Biochemist: What is the target, and where does the binder sit?

Structural biologist: It is a nuclear transport factor 2 family protein from Streptomyces. The site is a largely hydrophobic surface formed by helices, strands and adjoining loops. All structures and binding outcomes here are computed, with no experiment behind them.

Biochemist: The target sequence is MTTDHEDKTAIADVLTRYSTAIDRRDWSLYRTCFTDDIQADFPTGAWKNLEDLASFMEEWHANLGLTVHHVNNIVITVDGDTATSRCYGNANIQTSREHPERVLNLHGFYDDTLVRTPDGWKISQRTAKVVSAVLEKSSELSLVSRP

The starting binder is MKKKKKKKKKLKVFYDENIPVNKLSPKEKRELLEYIIDALEDGDDDVDFEKIIKLFKELAKFFFN

In silico complex, binder last:
């Protein structure tokens, strides 16, 4: 049996691993964050299984430039073998490898249900909400890294 | 020049025919997003800005997955 603090630490690791996996394009690592039957309610619609979600994410990111995702303001409630969390998500996305100065700035939040599995905590339900998505106006005053 | 003209023609087909974004493959969605950003940066008077802004907003939601 783990303590409440140990569980919250492990859950926070899952939430940040999601961001790390995307930015590294490590889709095997991405899959470790979710149950196979993840129920996701995103601004774009519903996802009902991990393979469909992960396959979309891989293809969606295939020709993007650099991405940097942050997970912040994490609040976690643990109840035995289930947990809920709220976190903020921010990201900077180079939408084009050929035009790295095209940076999309994202803000939103996630509401998650997590379950304890033999392989650790995993997200079983996720709702994502948009706060904003703003495309930067490129200029000579921009410093951007080549992907 | 021919590449830019092709992109603009494809963009107009999407909004003139009201093609739902969710019918596009992930690659097609990403290509459409690039066409939209190209059009916005060029200030092209041959495209409907209200419609391409609407498409941009629909496509940007996919980054919240």
């Amino acid at each position: 049996m783990t303590t409440d603090h140990e569980d919250k630490t492990a859950i926070a690791d899952v939430l940040t691993r999601y961001s790390t996996a995307i930015d590294r394009r490590d889709w095997s690592l991405y899959r470790t964050c979710f149950t196979d039957d993840i129920q996701a309610d995103f601004p774009t619609g519903a996802w009902k299984n991990l393979e469909d979600l992960a396959s979309f994410m891989e293809e969606w990111h295939a020709n993007l430039g650099l991405t940097v995702h942050h997970v912040n303001n994490i609040v976690i409630t643990v109840d035995g073998d289930t947990a809920t969390s709220r976190c903020y998500g921010n990201a900077n996305i180079q939408t084009s490898r050929e035009h790295p100065e095209r940076v999309l700035n994202l803000h939103g939040f996630y509401d998650d249900t997590l379950v304890r599995t033999p392989d650790g905590w995993k997200i079983s339900q996720r709702t994502a909400k948009v706060v904003s998505a703003v495309l930067e106006k490129s200029s000579e005053l921009s410093l951007v890294s080549r992907p | 020049m021919k590449k830019k003209k092709k992109k603009k023609k494809k963009l107009k087909v999407f909004y003139d025919e009201n093609i739902p974004v969710n019918k596009l493959s992930p690659k097609e969605k990403r290509e459409l997003l690039e066409y939209i950003i190209d059009a916005l940066e060029d200030g092209d008077d041959d495209v409907d800005f209200e419609k391409i802004i609407k498409l941009f907003k629909e496509l940007a939601k996919f980054f919240f997955n």

How do they meet?

Structural biologist: The binder's second helix lies against target W60 and offers acidic side chains to target R102. Its third helix and tail supply phenylalanines. Each mutant is compared with the parent, the best design so far.

Biochemist: What does K29I do in the binder's second helix?

Structural biologist: Predicted binding is sharply reduced. The lysine lies against target W60, whereas the mutant has no reliable placement. A branched side chain may fit less well than a flexible one.

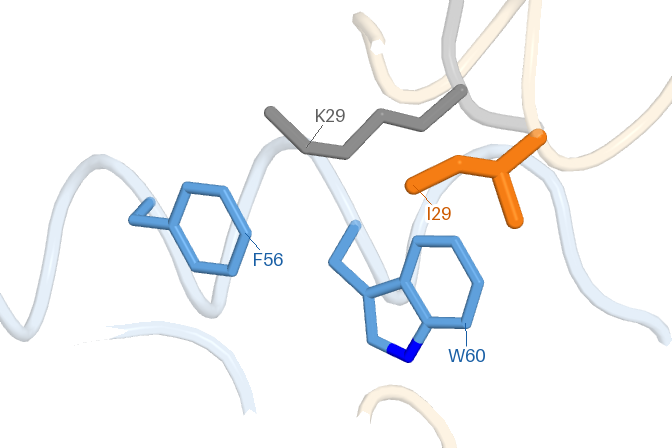
K29I near target F56 and W60, with old side chains gray, new ones orange and target residues blue. Only one of the repeated predictions is pictured each time, with dashes for its possible hydrogen bonds; the description keeps to bonds found in a majority of the models.

Biochemist: And F56Y/K61P/F62L/F63P in the third helix?

Structural biologist: This is expected to be a weaker binder, with no dependable pose. The prolines could disrupt the helix, and one removes a ring touching target W60, L64, I93, L104 and L106. No substitution can be blamed individually.

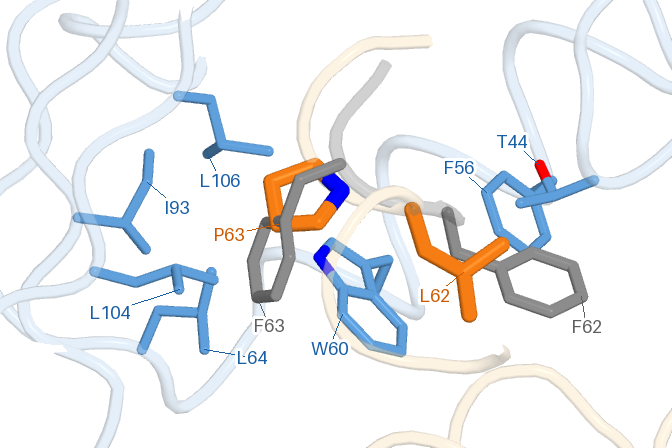
F63P and F62L with target T44, F56, W60 and L104.

Biochemist: What about K27N/D38Y/F56V/F62T?

Structural biologist: The modelled interface deteriorates greatly, leaving the pose uncertain. Binder D38 can no longer form its salt bridge to target R102, and two rings that cover hydrophobic surface give way to small side chains. Either could contribute.

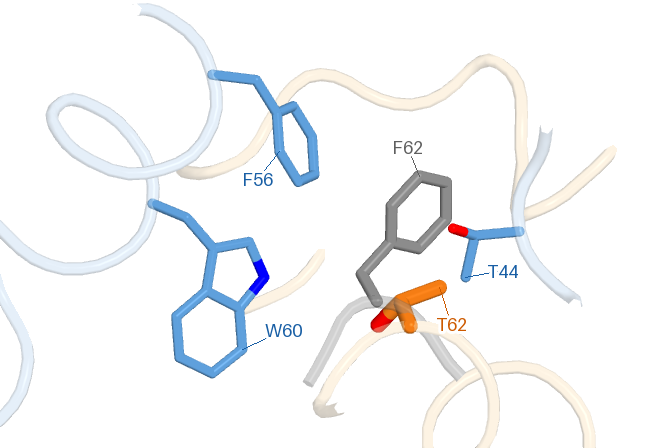
F62T with target T44, F56 and W60.

Biochemist: How does P26G/F56L/K61Y/F64N fare?

Structural biologist: It is expected to hurt badly, and no convincing pose emerges. Glycine removes the proline resting on target F56 and E59, while polar asparagine seems a poor replacement for the tail's ring against target L106 and V130.

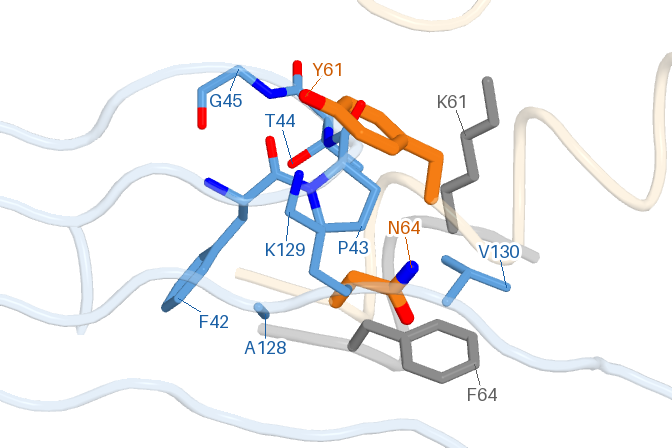
F64N and K61Y, laid onto the parent's pose, with target P43, T44 and V130.

Biochemist: What if E34K reverses a charge on the second helix?

Structural biologist: Predicted binding is essentially unchanged. The salt bridge to target R102 disappears and the lysine only grazes target E98, while binder N65 gains contacts with target Y30 and M57. That bridge appears dispensable, perhaps because binder D38 and E41 also pair with the arginine.

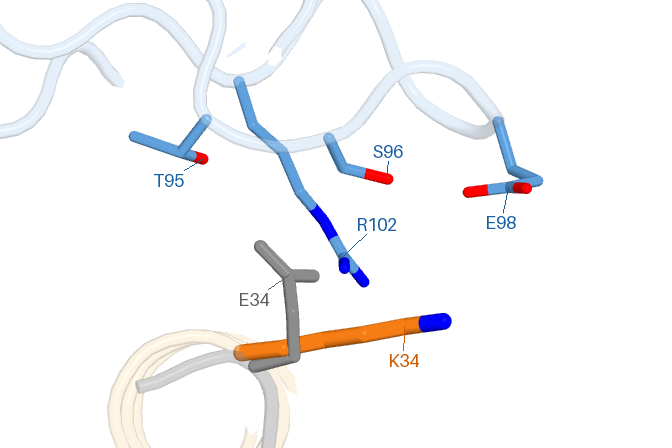
E34K with target T95, S96, E98 and R102.

Biochemist: And F62L by itself?

Structural biologist: It is predicted to diminish binding. Leucine still touches target T44, F56 and W60, but despite gains nearby, binder F64 leaves target P43 and binder N65 loses its hydrogen bond to T44. The smaller side chain may seat the tail differently.

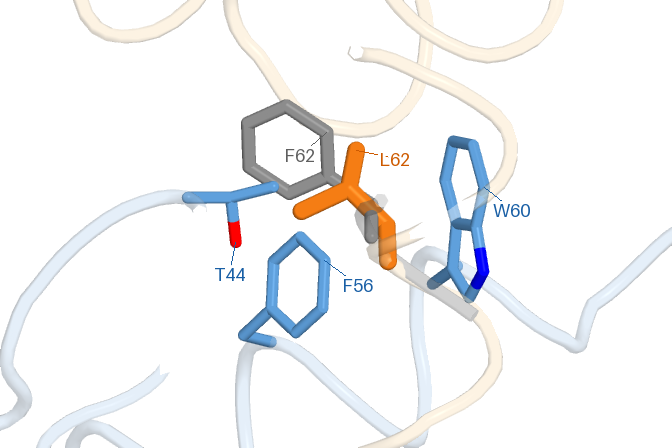
F62L with target T44, F56 and W60.

Biochemist: What happens with R30K/K61R/F62V/F64Y?

Structural biologist: Predicted binding is greatly reduced, and the placement is unreliable. Lysine may not reproduce binder R30's hydrogen bond to the target E59 backbone, valine offers less surface to target W60, and tyrosine brings a hydroxyl into a mostly nonpolar spot.

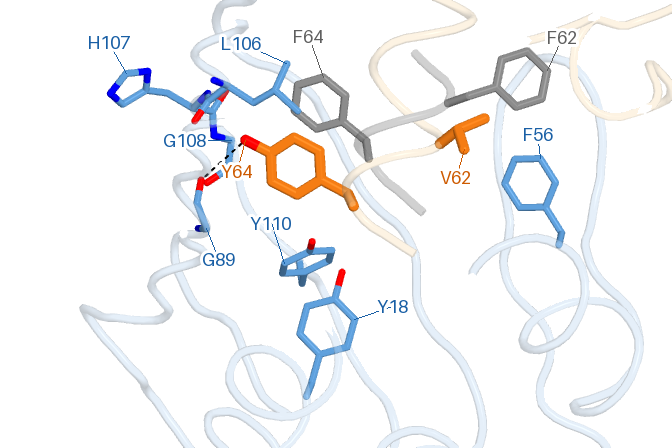
F64Y and F62V with target Y18, F56, L106 and Y110.

Biochemist: And F63Y/F64A?

Structural biologist: The modelled interface deteriorates. The tyrosine keeps most of the old ring's partners, trading target L106 for T95. Alanine retains only target P43, losing L106, H107, V130 and A133. That lost packing is the likelier cause, though the pair isn't separated.

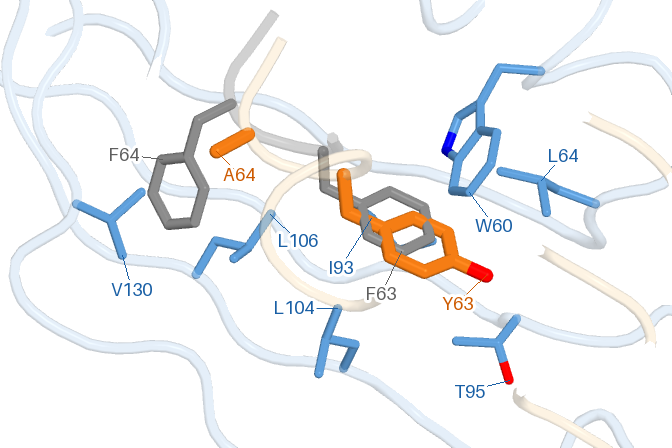
F63Y and F64A with target W60, T95, L106 and V130.

Biochemist: How about P26L/R30V/L59M/F62M?

Structural biologist: These are expected to hurt, and the pose is unresolved. All alter residues near target F56 or W60. Valine cannot make the arginine's hydrogen bond to the target backbone, and flexible methionine may replace a ring poorly.

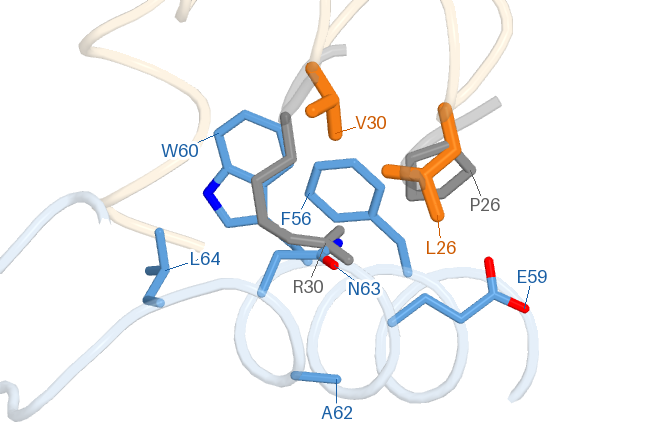
R30V and P26L with target F56, E59, W60 and L64.

Biochemist: What does L59F do in the third helix?

Structural biologist: This is expected to be a much weaker binder. The leucine only brushes target W60, and the mutant has no trustworthy pose. The contacts explain little, though a bulky ring might disturb the binder's own helix packing.

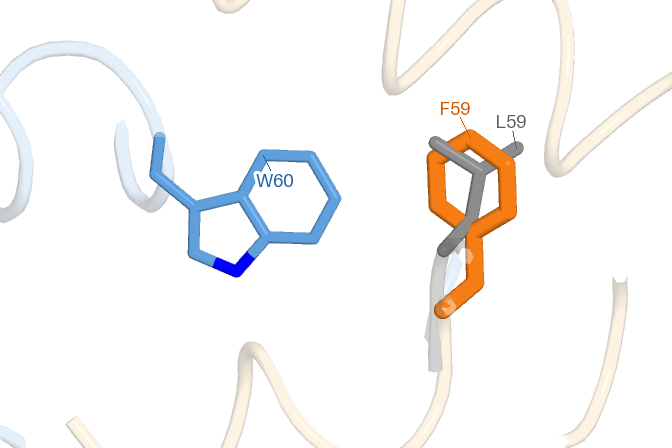
L59F with target W60.

Biochemist: And E34Q?

Structural biologist: Predicted binding is improved, and this becomes the parent. In place of the salt bridge, glutamine hydrogen bonds to target R102 and to both backbone and side chain of T95, and rests against S96. An amide can both donate and accept hydrogen bonds, which may suit this polar loop.

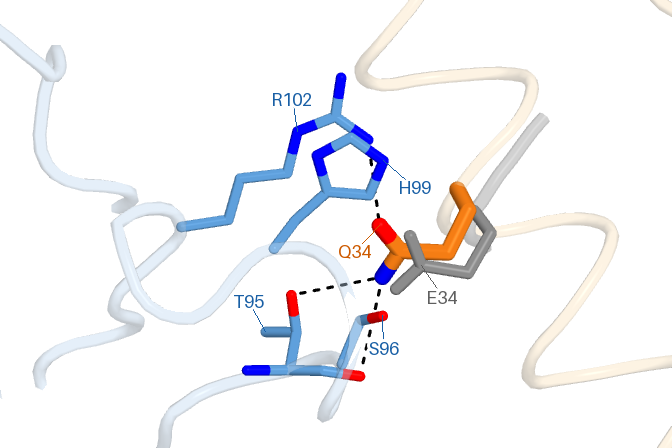
E34Q with target T95, S96, H99 and R102.

Biochemist: What does P26I/R30Q do on that background?

Structural biologist: The modelled interface improves, so both carry forward. Isoleucine keeps the proline's contacts with target F56 and E59 and adds W60. Glutamine hydrogen bonds to the backbone of target W60, where arginine used E59, and binder N65 gains a hydrogen bond to target W47. A closer fit around W60 is plausible, but the credit is shared.

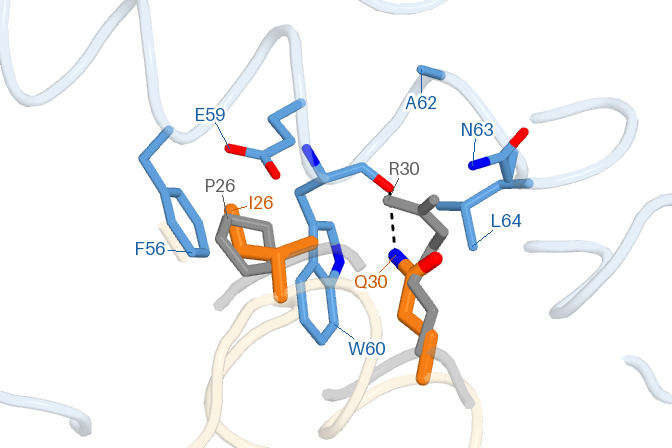
R30Q and P26I with target F56, E59 and W60.

Biochemist: And F62L in this parent?

Structural biologist: Predicted binding is reduced again. Leucine keeps target T44, F56 and W60, and binder N65 once more loses its hydrogen bond to T44 while gaining target M57. The repetition suggests that position 62 influences how the tail sits.

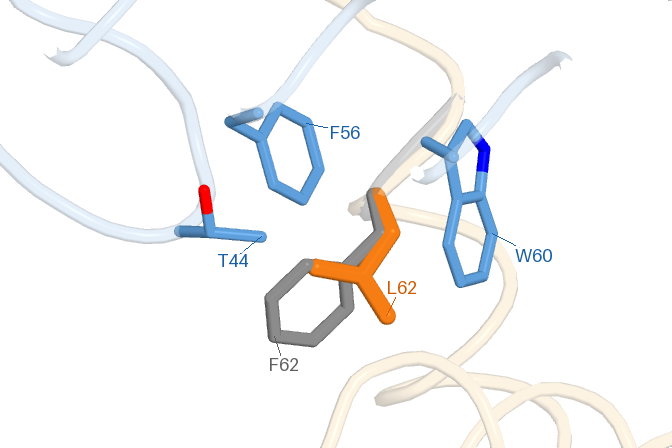
F62L with target T44, F56 and W60.

Biochemist: What about I52A/K57D/F62L/F63Y?

Structural biologist: The combination is predicted to boost binding and becomes the parent. Binder L62 trades target F56 for P43, and Y63 trades target L64 for T95. Binder A60 now meets target L104, while binder K61 and F64 leave P43 and reach V130 and G89, respectively. Positions 52 and 57 make no lasting target contact, so any effect is probably indirect. Since F62L alone is predicted to hurt, its companions apparently offset or accommodate it.

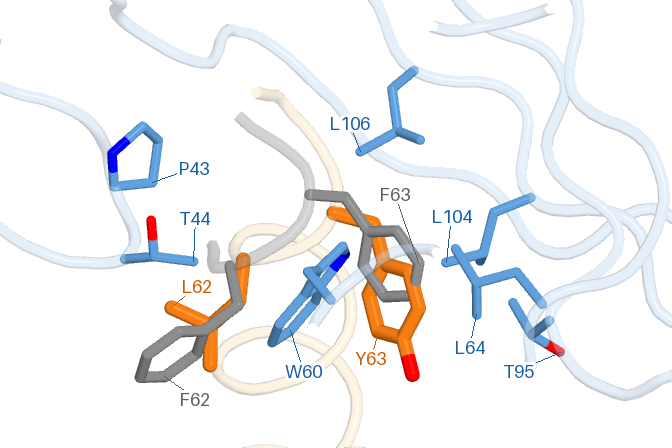
F63Y and F62L with target P43, W60, T95 and L104.

Biochemist: What if Q34E restores the glutamate?

Structural biologist: Predicted binding is about the same, so glutamine stays. Glutamate regains the salt bridge to target R102 while keeping a hydrogen bond to T95 and contact with S96. Reaching that loop may matter more than the charge.

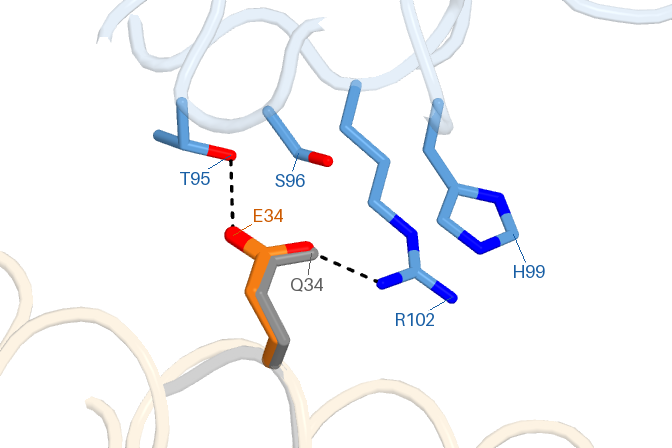
Q34E with target T95, S96, H99 and R102.

Biochemist: And I37L/L62K?

Structural biologist: The modelled interface deteriorates sharply. Binder L37 preserves the contacts with target R102 and L135, but K62 loses P43 and puts a charge beside T44 and W60. Binder Y63 also loses target L106, and binder F64 loses H107 and F109. The lysine is the likelier culprit, though it isn't isolated.

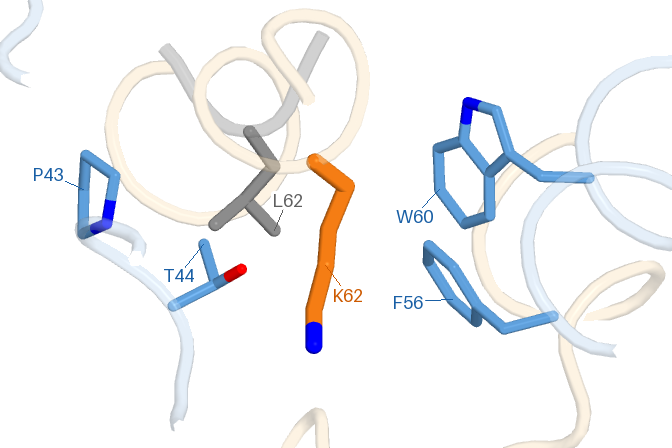
L62K with target P43, T44, F56 and W60.

Biochemist: What does A60E/F64A do?

Structural biologist: It is predicted to diminish binding severely, with no credible pose. Glutamate introduces bulk and charge where alanine touches target L104. F64A removes a ring nestled against the target's strands, among G89, L106, Y110, A128 and V130. Both could be costly.

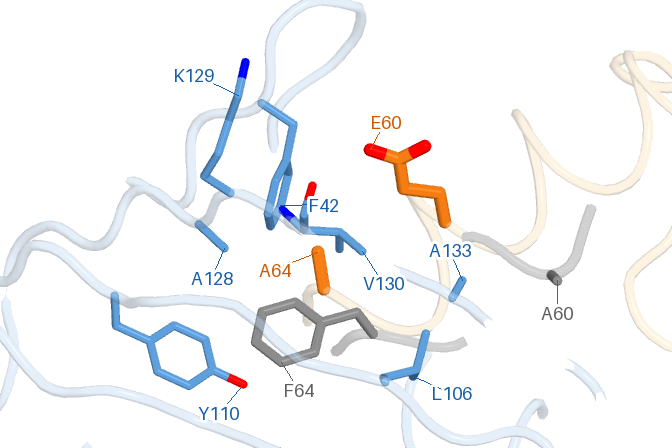
F64A and A60E with target L106, Y110, A128 and V130.

Biochemist: And K29I in the current parent?

Structural biologist: It is expected to hurt. Isoleucine sits against target W60, which the lysine now scarcely reaches, so the contacts don't explain the loss. Added hydrophobic contact is no guarantee of improvement.

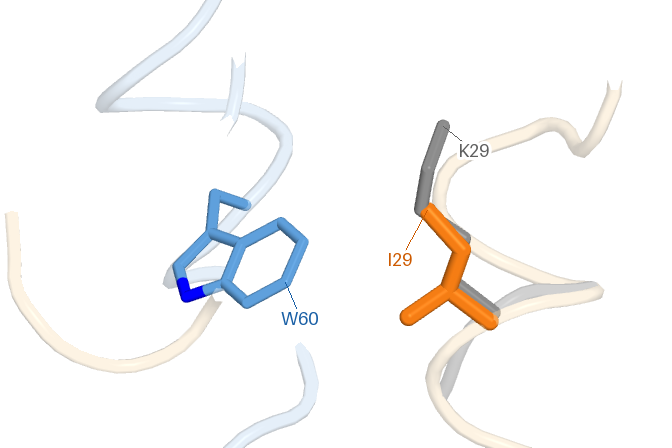
K29I with target W60.

Biochemist: Which design is best overall?

Structural biologist: The one carrying P26I/R30Q/E34Q/I52A/K57D/F62L/F63Y. Its predicted binding is greatly improved over the start, with a confidently modelled interface. Its sequence is MKKKKKKKKKLKVFYDENIPVNKLSIKEKQELLQYIIDALEDGDDDVDFEKAIKLFDELAKLYFN

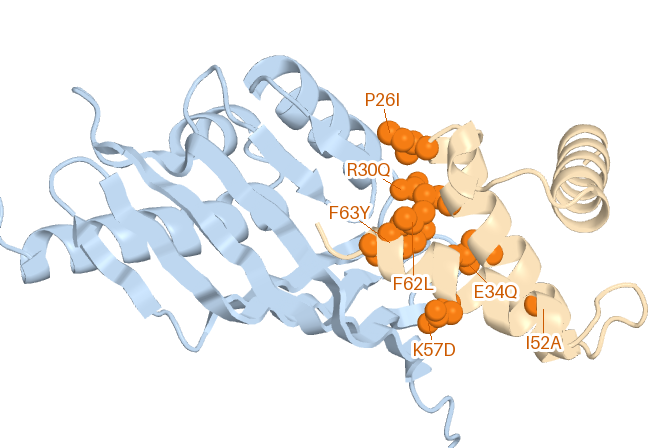
The final complex, with target pale blue, binder pale orange and side chains that differ from the start as orange spheres.

Biochemist: What does this target want from a binder?

Structural biologist: The predictions favor a hydrophobic end to the third helix: phenylalanine at binder position 64 against the target's strands, an aromatic at 63 between target W60 and L104, and phenylalanine or, in the right company, leucine at 62. Binder F56, A60 and I37 cover target L104 and L135, while N65 hydrogen bonds to target Y18, T44 and Y110.

On the second helix, they favor I26 together with Q30 around target W60, and glutamine or glutamate at 34 reaching target T95. Acidic D38 and E41 pair with target R102.

They disfavor isoleucine at binder 29 and phenylalanine at 59. With less certainty, since these come in combinations, they argue against shrinking F64, putting charge at 60 or 62, and placing prolines in the third helix.